Editing a minibinder against a bAvd family protein

The target is a diversity-generating retroelement protein of the bAvd family, from Bacteroidota.

Target sequence: MDFRNLYAYQKSFELAMEIFELSKIFPKEEKYSLTDQVRRSSRSVCGNIAEAYRKRIYPNHFISKLTDSDAENSETNVWLEFALKCDYISKDSYDALLLKNIEIGKLINYMVSNPQKFGCVVGHSPKTETETEN

Starting binder: MTEEEVDKRIEEALKELKEKGLSVIDLALLRVRAKQAIKLIKNIGLKKEEAFEYIRKTFLRRQKEYGGSTLTEEDLEKIRRVFEKYAR

Folding the sequences together gives this model.
Amino acid sequence: MDFRNLYAYQKSFELAMEIFELSKIFPKEEKYSLTDQVRRSSRSVCGNIAEAYRKRIYPNHFISKLTDSDAENSETNVWLEFALKCDYISKDSYDALLLKNIEIGKLINYMVSNPQKFGCVVGHSPKTETETEN
Amino acid sequence: MTEEEVDKRIEEALKELKEKGLSVIDLALLRVRAKQAIKLIKNIGLKKEEAFEYIRKTFLRRQKEYGGSTLTEEDLEKIRRVFEKYAR
């Protein structure tokens, strides 16, 4: 099992590459601002998913890193909206990227809601009331 | 409290901060960080003070990275007070 097999990783990597290619036409004035920020945030989505997977035996770390990834995914949408409003990308391009952004958010939320399906060990808390034989 | 109720509280806090002069981009980024903090509190039991400190540090780092901060220590205190009011 490898984080590269995670759909959330694959989809976020694809979006980051699309944003990299699209942002090549952004004005040079944006090189150290919008372009840098949208590239950083979209790449951080992938990186945080990979880190969450690597830390999956620690449930709070797994969920915390996925929550960081979700926040970077939301931040990517902020930068894409500015790119749209500045006329650096078309409405059609923005809408297509937004659909992918939303899909990635749903995939991350699914991992947060179902940690045991991703190899996250959820039984590290002290035994308190319920232990199942399942 | 439902996610929809949380979202409404966040939007009320952002409206108050807009009235106090925070920019559109600052508000958009604070929305992202406020939702992040709420999810940390809900999903891993982070204390509210710890969650706010996390988003404060992250927000300040991002401002420096994208073009320098216009927020003073007084502005940060305003943000903290508004967040505490609406994040009960």

All structures here are computed, and the binding outcomes are judged from those structures rather than measured.

What happens to predicted binding with L40T/R62L? The binder's Leu40, in helix 2, packs against target Ser64 and Thr67, while Arg62, in helix 3, forms a salt bridge with Glu75 and lies near the like-charged Arg40. Predicted binding falls sharply, and no reliable complex emerges. Threonine offers less nonpolar surface and leucine cannot pair with an acid, so either edit could be responsible.

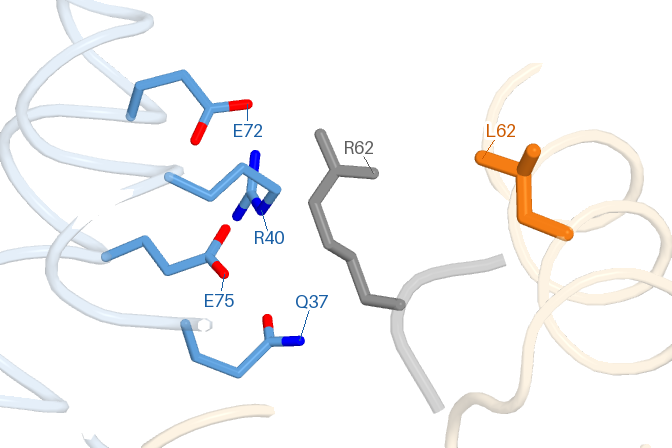
R62L laid onto the starting pose near target Arg40, Glu72 and Glu75, with the old side chain gray, the new one orange and target residues blue. Dashes in these pictures mark polar contacts in a single prediction; the description keeps to bonds found in a majority of the models.

Is there a predicted penalty for I25Y/K39N/R62W? In binder helix 2, Ile25 rests against the target's Trp79 and Phe82, and Lys39 touches Thr67 and pairs with Asp70. Yes, a large one, and the binder's placement becomes uncertain. Removing Lys39 and Arg62 takes positive charge away from an acidic surface, and tyrosine may also crowd the aromatic patch.

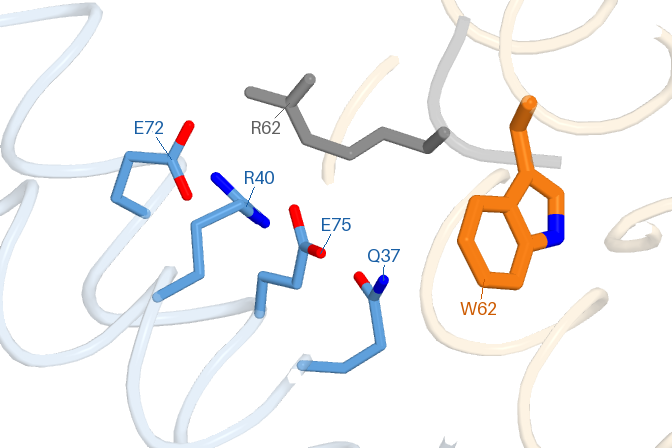
R62W laid onto the starting pose beside target Arg40, Glu72 and Glu75.

Is L29F/R33W/E65D a predicted gain, a loss or neutral? The binder's Leu29 and Arg33, in helix 2, both meet target Glu75, the first by packing and the second through a salt bridge. Leu29 also touches Trp79, while Glu65 in helix 3 only grazes Tyr32 and Gln37. It is a large predicted loss, without a dependable pose. The rings may be too bulky here, and tryptophan cannot replace arginine's charge.

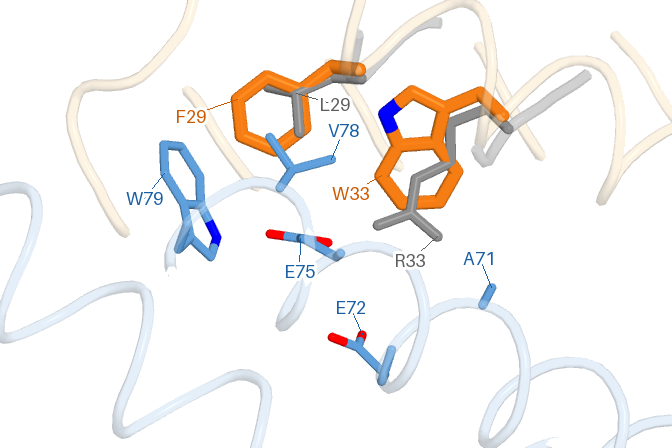
L29F/R33W laid onto the starting pose near target Glu75, Val78 and Trp79.

How does predicted binding respond to K35E/I44L? Both positions are in binder helix 2, where Lys35 has no lasting target contact and Ile44 sits against the target's Asn60 and Ile63. Predicted binding increases, and this candidate becomes the working design.

Leu44 keeps those partners and adds Ser64, while Glu35 stays out of contact. The pose shifts: binder Gln36 now packs against and hydrogen bonds to Thr67, Asn43 reaches Val112, and Tyr66 leaves Gln37. Leucine branches farther from the backbone than isoleucine and may seat the helix better, though a contribution from K35E cannot be excluded.

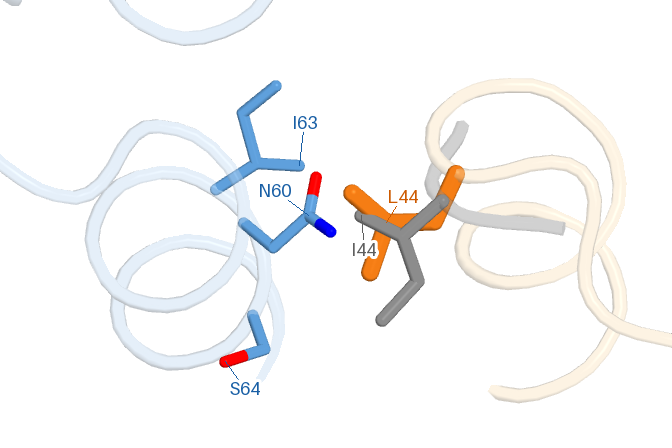
I44L beside target Asn60, Ile63 and Ser64.

Does Q36S/Y54F carry a predicted cost? The binder's Gln36 hydrogen bonds to target Thr67 and Asp68 and packs against Thr67 and Ala71. Tyr54, in helix 3, lies against Ser64 and Asp68 and also hydrogen bonds to Asp68. The predicted cost is heavy, and no convincing pose remains. Serine is probably too short to stand in for glutamine, and phenylalanine lacks tyrosine's hydroxyl, so Asp68 may lose both partners.

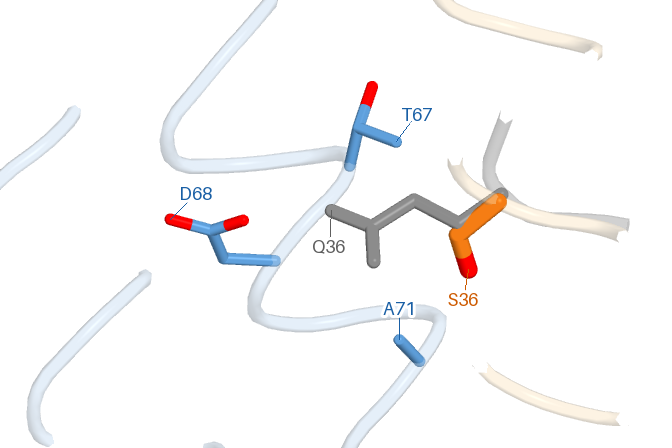
Q36S with target Thr67, Asp68 and Ala71.

Would you class V32F/R33Y/Y54K as a predicted gain, a loss or neutral? Besides Arg33 and Tyr54, which engage the target's Glu75 and Asp68, it changes binder Val32, which nestles against Ala71 and Ser74 from helix 2. It is a severe predicted loss, with no trustworthy arrangement of the chains. Phenylalanine may not fit where valine does, tyrosine gives up the salt bridge at 33, and lysine lacks the ring that packs at 54.

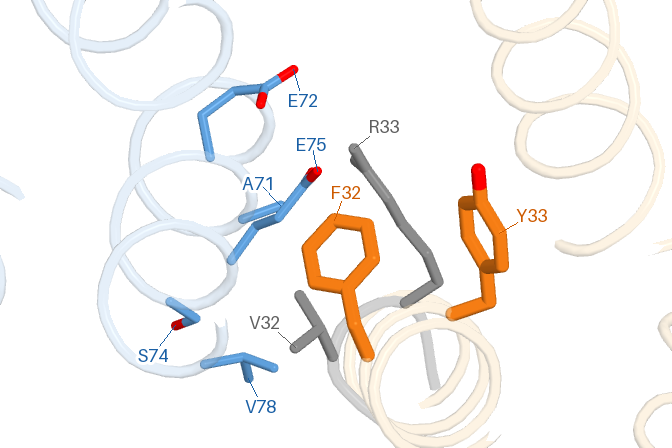
V32F/R33Y near target Ala71, Ser74 and Glu75.

What does R62N/G67Y do to predicted binding? In the working design, Arg62 bridges to target Glu72 and Glu75, still close to Arg40, while the binder's loop residue Gly67 makes no regular contact. Predicted binding drops steeply.

Tyr67 does pack against Gln37 and Trp79 and hydrogen bond to Glu75. But Asn62 has no stable partner, binder Gln36 loses Thr67, and Tyr54 loses Ser64. The new contacts apparently fail to repay the lost salt bridges and the loosening elsewhere.

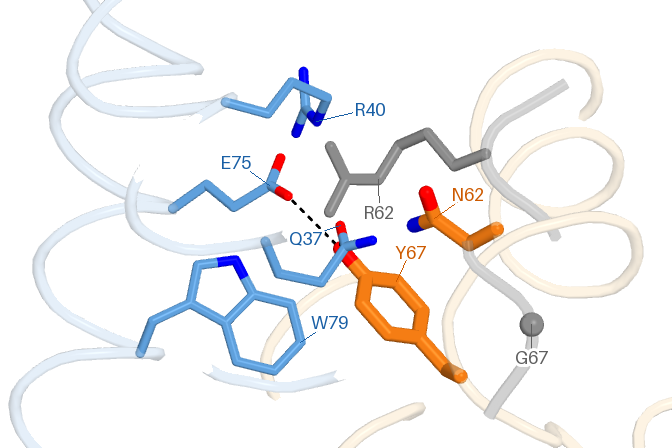
R62N/G67Y near target Gln37, Glu75 and Trp79, with the earlier binder laid onto the candidate's pose.

Any predicted penalty from V24D/L44Y? Binder Val24, in helix 2, just brushes the target's Phe82, and Leu44 packs against Asn60, Ile63 and Ser64. Yes, a large one, leaving the pose unresolved. Aspartate puts a charge beside an aromatic surface, and tyrosine may overfill the space that leucine occupies.

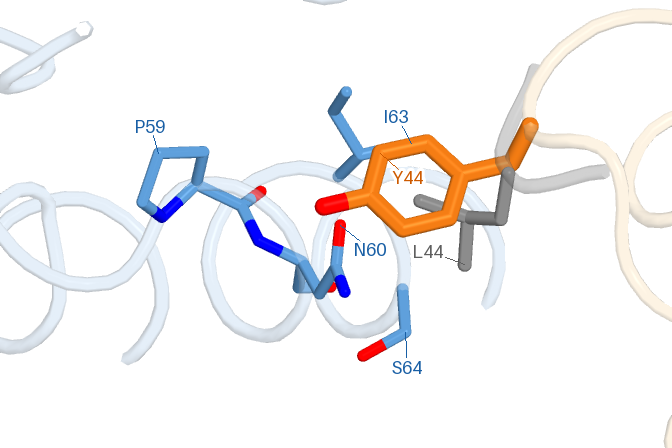
L44Y laid onto the working design's pose near target Asn60, Ile63 and Ser64.

Gain, loss or neutral: what is predicted for I38L/N43L/I55V? In binder helix 2, Asn43 touches target Val112. Neither Ile38 in that helix nor Ile55 in helix 3 keeps contact with the target. It is a predicted gain, and the candidate becomes the working design, retaining K35E/I44L.

Leu43 packs against both Ile63 and Val112, a nonpolar pair that plausibly suits leucine better than an amide. Binder Leu44 loses Ser64, and Arg62 is no longer close to Arg40, which may ease repulsion. Leu38 and Val55 remain off the interface, but could help by adjusting the binder's own packing.

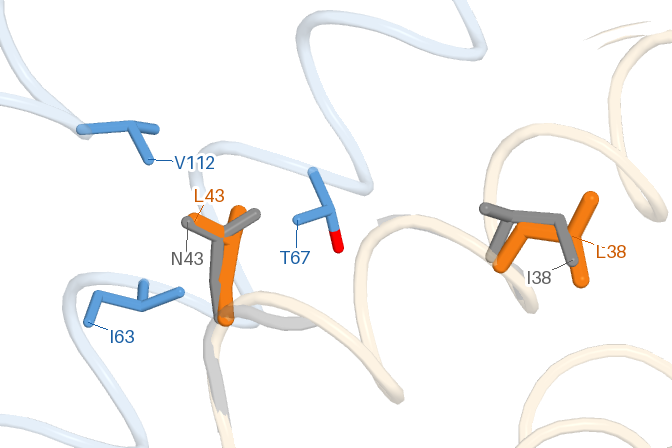
I38L/N43L with target Ile63, Thr67 and Val112.

Where does predicted binding go with L46W/E65L? The binder's Leu46 lies in a loop without a regular target partner, and Glu65 now skims target Arg40. Predicted binding decreases. Trp46 only grazes Asn60 and Ser64, and Leu65 has no lasting contact. The large ring seems to add little, while a weak attraction to Arg40 may be lost.

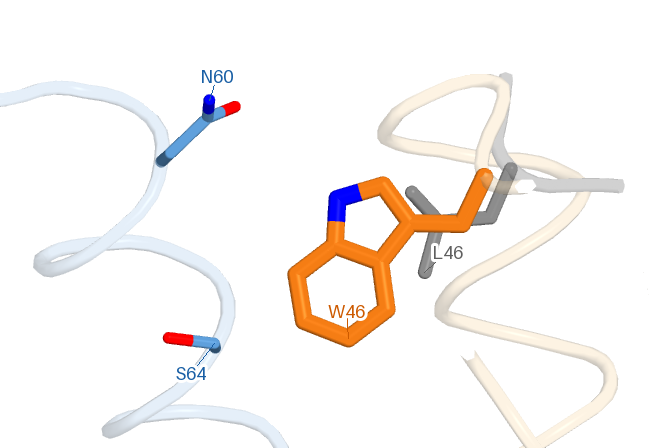
L46W near target Asn60 and Ser64.

Is a penalty expected from V24P/E65L/K78V? Binder Val24 and Glu65 make glancing contact with the target's Phe82 and Arg40, respectively, and Lys78, in helix 4, has no steady partner. Yes, the predicted penalty is large. None of the new residues holds on to the target, and although binder Leu44 regains Ser64, Gln36 loses its hydrogen bond to Thr67. Proline and valine may disturb their helices, but the contacts alone do not account for so large a drop.

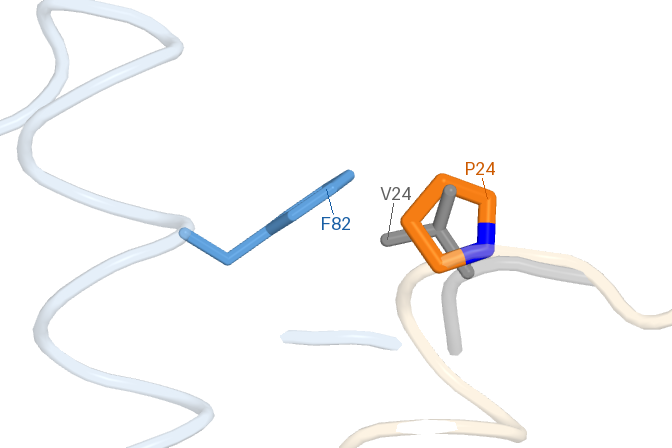
V24P near target Phe82.

Should L29E/R33D/Q36Y count as a predicted gain, a loss or neutral? Along binder helix 2, Leu29 packs against target Glu75 and Trp79, Arg33 pairs with Glu72 and Glu75, and Gln36 hydrogen bonds to Thr67 and Asp68. It is a large predicted loss, and no credible complex forms. The new acids would face the target's glutamates, making repulsion likely, and tyrosine may be too big for glutamine's place.

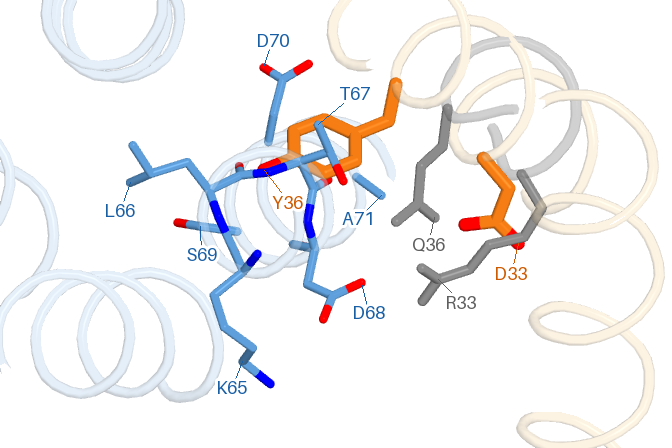
R33D/Q36Y laid onto the working design's pose near target Thr67, Asp68, Asp70 and Ala71.

What becomes of predicted binding with L29G/L44M/Y54W? The binder's Leu29 covers target Glu75 and Trp79, Leu44 meets Asn60 and Ile63, and Tyr54 both packs against and hydrogen bonds to Asp68. Predicted binding falls a long way, with no settled pose. Glycine removes the packing side chain and may weaken helix 2, while methionine and tryptophan change the shape of other contacts. Their separate effects are unknown.

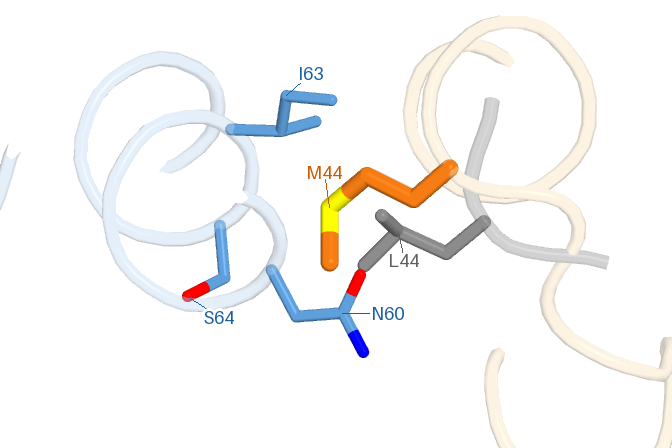
L44M laid onto the working design's pose beside target Asn60, Ile63 and Ser64.

Does L29H/Y66Q/G68H come at a predicted price? Binder Leu29 again starts against the target's Glu75 and Trp79. Tyr66, in helix 3, packs against Arg40 and makes a backbone hydrogen bond with Gln37, which the loop residue Gly68 lightly touches. Yes, the predicted price is steep.

His29 keeps leucine's partners and even adds a hydrogen bond to Glu75. However, Gln66 only skims Gln37 and Arg40, His68 stays marginal, and binder Ala28, in helix 2, loses Val78. Weaker packing at this end of the interface probably outweighs the added bond.

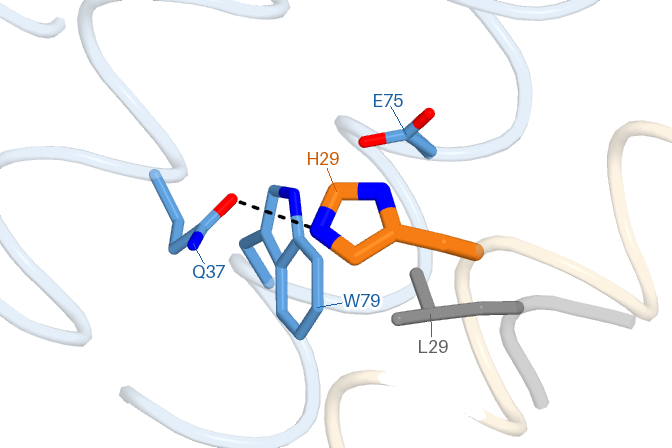
L29H with target Gln37, Glu75 and Trp79.

Is the prediction for E65L/L71V a gain, a loss or neutral? The binder's Glu65 brushes target Arg40, and Leu71 sits in a loop with no consistent target contact. It is a large predicted loss. Neither replacement engages the target, and the contacts do not explain the size of the effect. Every candidate containing E65L fares worse, which casts suspicion on it, but it never appears alone.

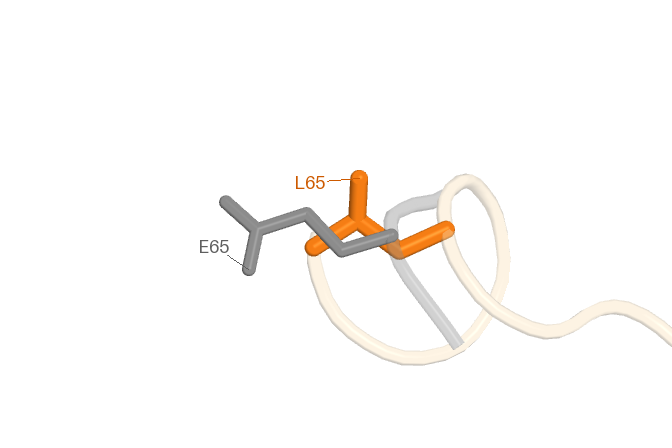
E65L, with no target residue near enough to be drawn.

How does predicted binding change with R62K/E65D? Binder Arg62 forms salt bridges with target Glu72 and Glu75, and Glu65 lightly touches Arg40. Predicted binding decreases, although both charges are preserved.

Lys62 keeps Glu75 but loses Glu72 and presses against the like-charged Arg40. Asp65 falls out of contact, and binder Arg61 comes near the target's Lys65, another unfavorable pairing. Arginine's broad charged tip may span the glutamates better than lysine's, though the shorter acid at 65 could also matter.

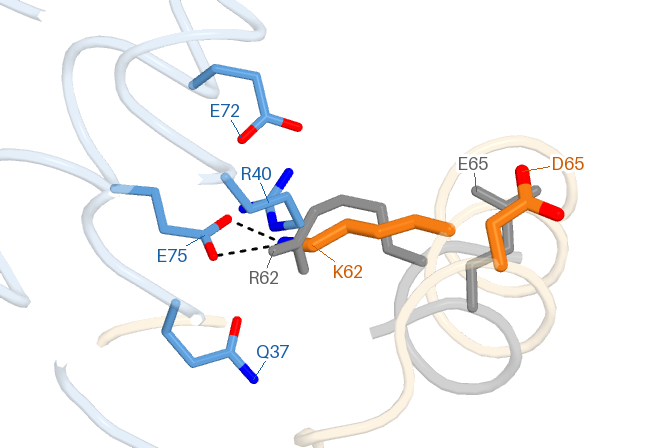
R62K/E65D near target Arg40, Glu72 and Glu75.

The best design overall carries K35E/I38L/N43L/I44L/I55V. It is predicted to bind far better than the starting binder, and its interface is modelled with confidence.

Final binder: MTEEEVDKRIEEALKELKEKGLSVIDLALLRVRAEQALKLIKLLGLKKEEAFEYVRKTFLRRQKEYGGSTLTEEDLEKIRRVFEKYAR

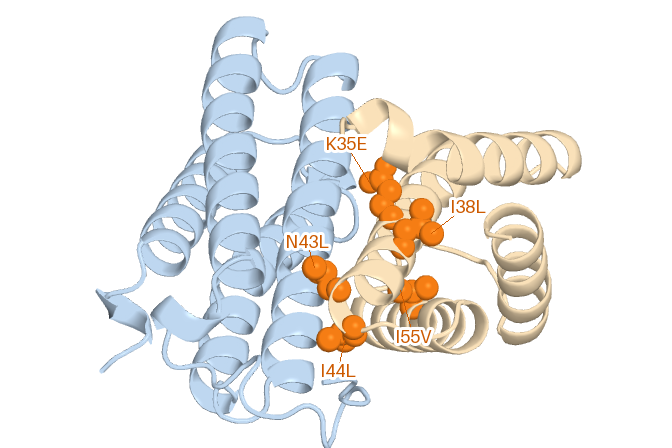
The whole final complex, with the target pale blue, the binder pale orange and the side chains that differ from the start as orange spheres.

Against this target, the predictions favor a binder helix with nonpolar packing at both ends. At one end, Ile25, Ala28 and Leu29 cover the target's Val78, Trp79 and Phe82, followed by compact Val32 against Ala71 and Ser74. At the other, Leu40, Leu43 and Leu44 cover Asn60, Ile63, Ser64, Thr67 and Val112.

Between those patches the target is acidic, and the predictions favor positive charges and hydrogen bond donors: binder Arg33 and Arg62 for Glu72 and Glu75, Lys39 for Asp70, and Gln36 and Tyr54 for Asp68, with Gln36 also bonding to Thr67. At the edge, they favor keeping Glu65 and Tyr66 beside the target's Arg40.

They argue against acids facing the target's glutamates, positive charges crowding Arg40, aromatic rings replacing the aliphatic side chains of helix 2, and new contacts bought at the expense of existing salt bridges or packing. Since every candidate combines edits, these preferences are inferences, and none is established for a single position.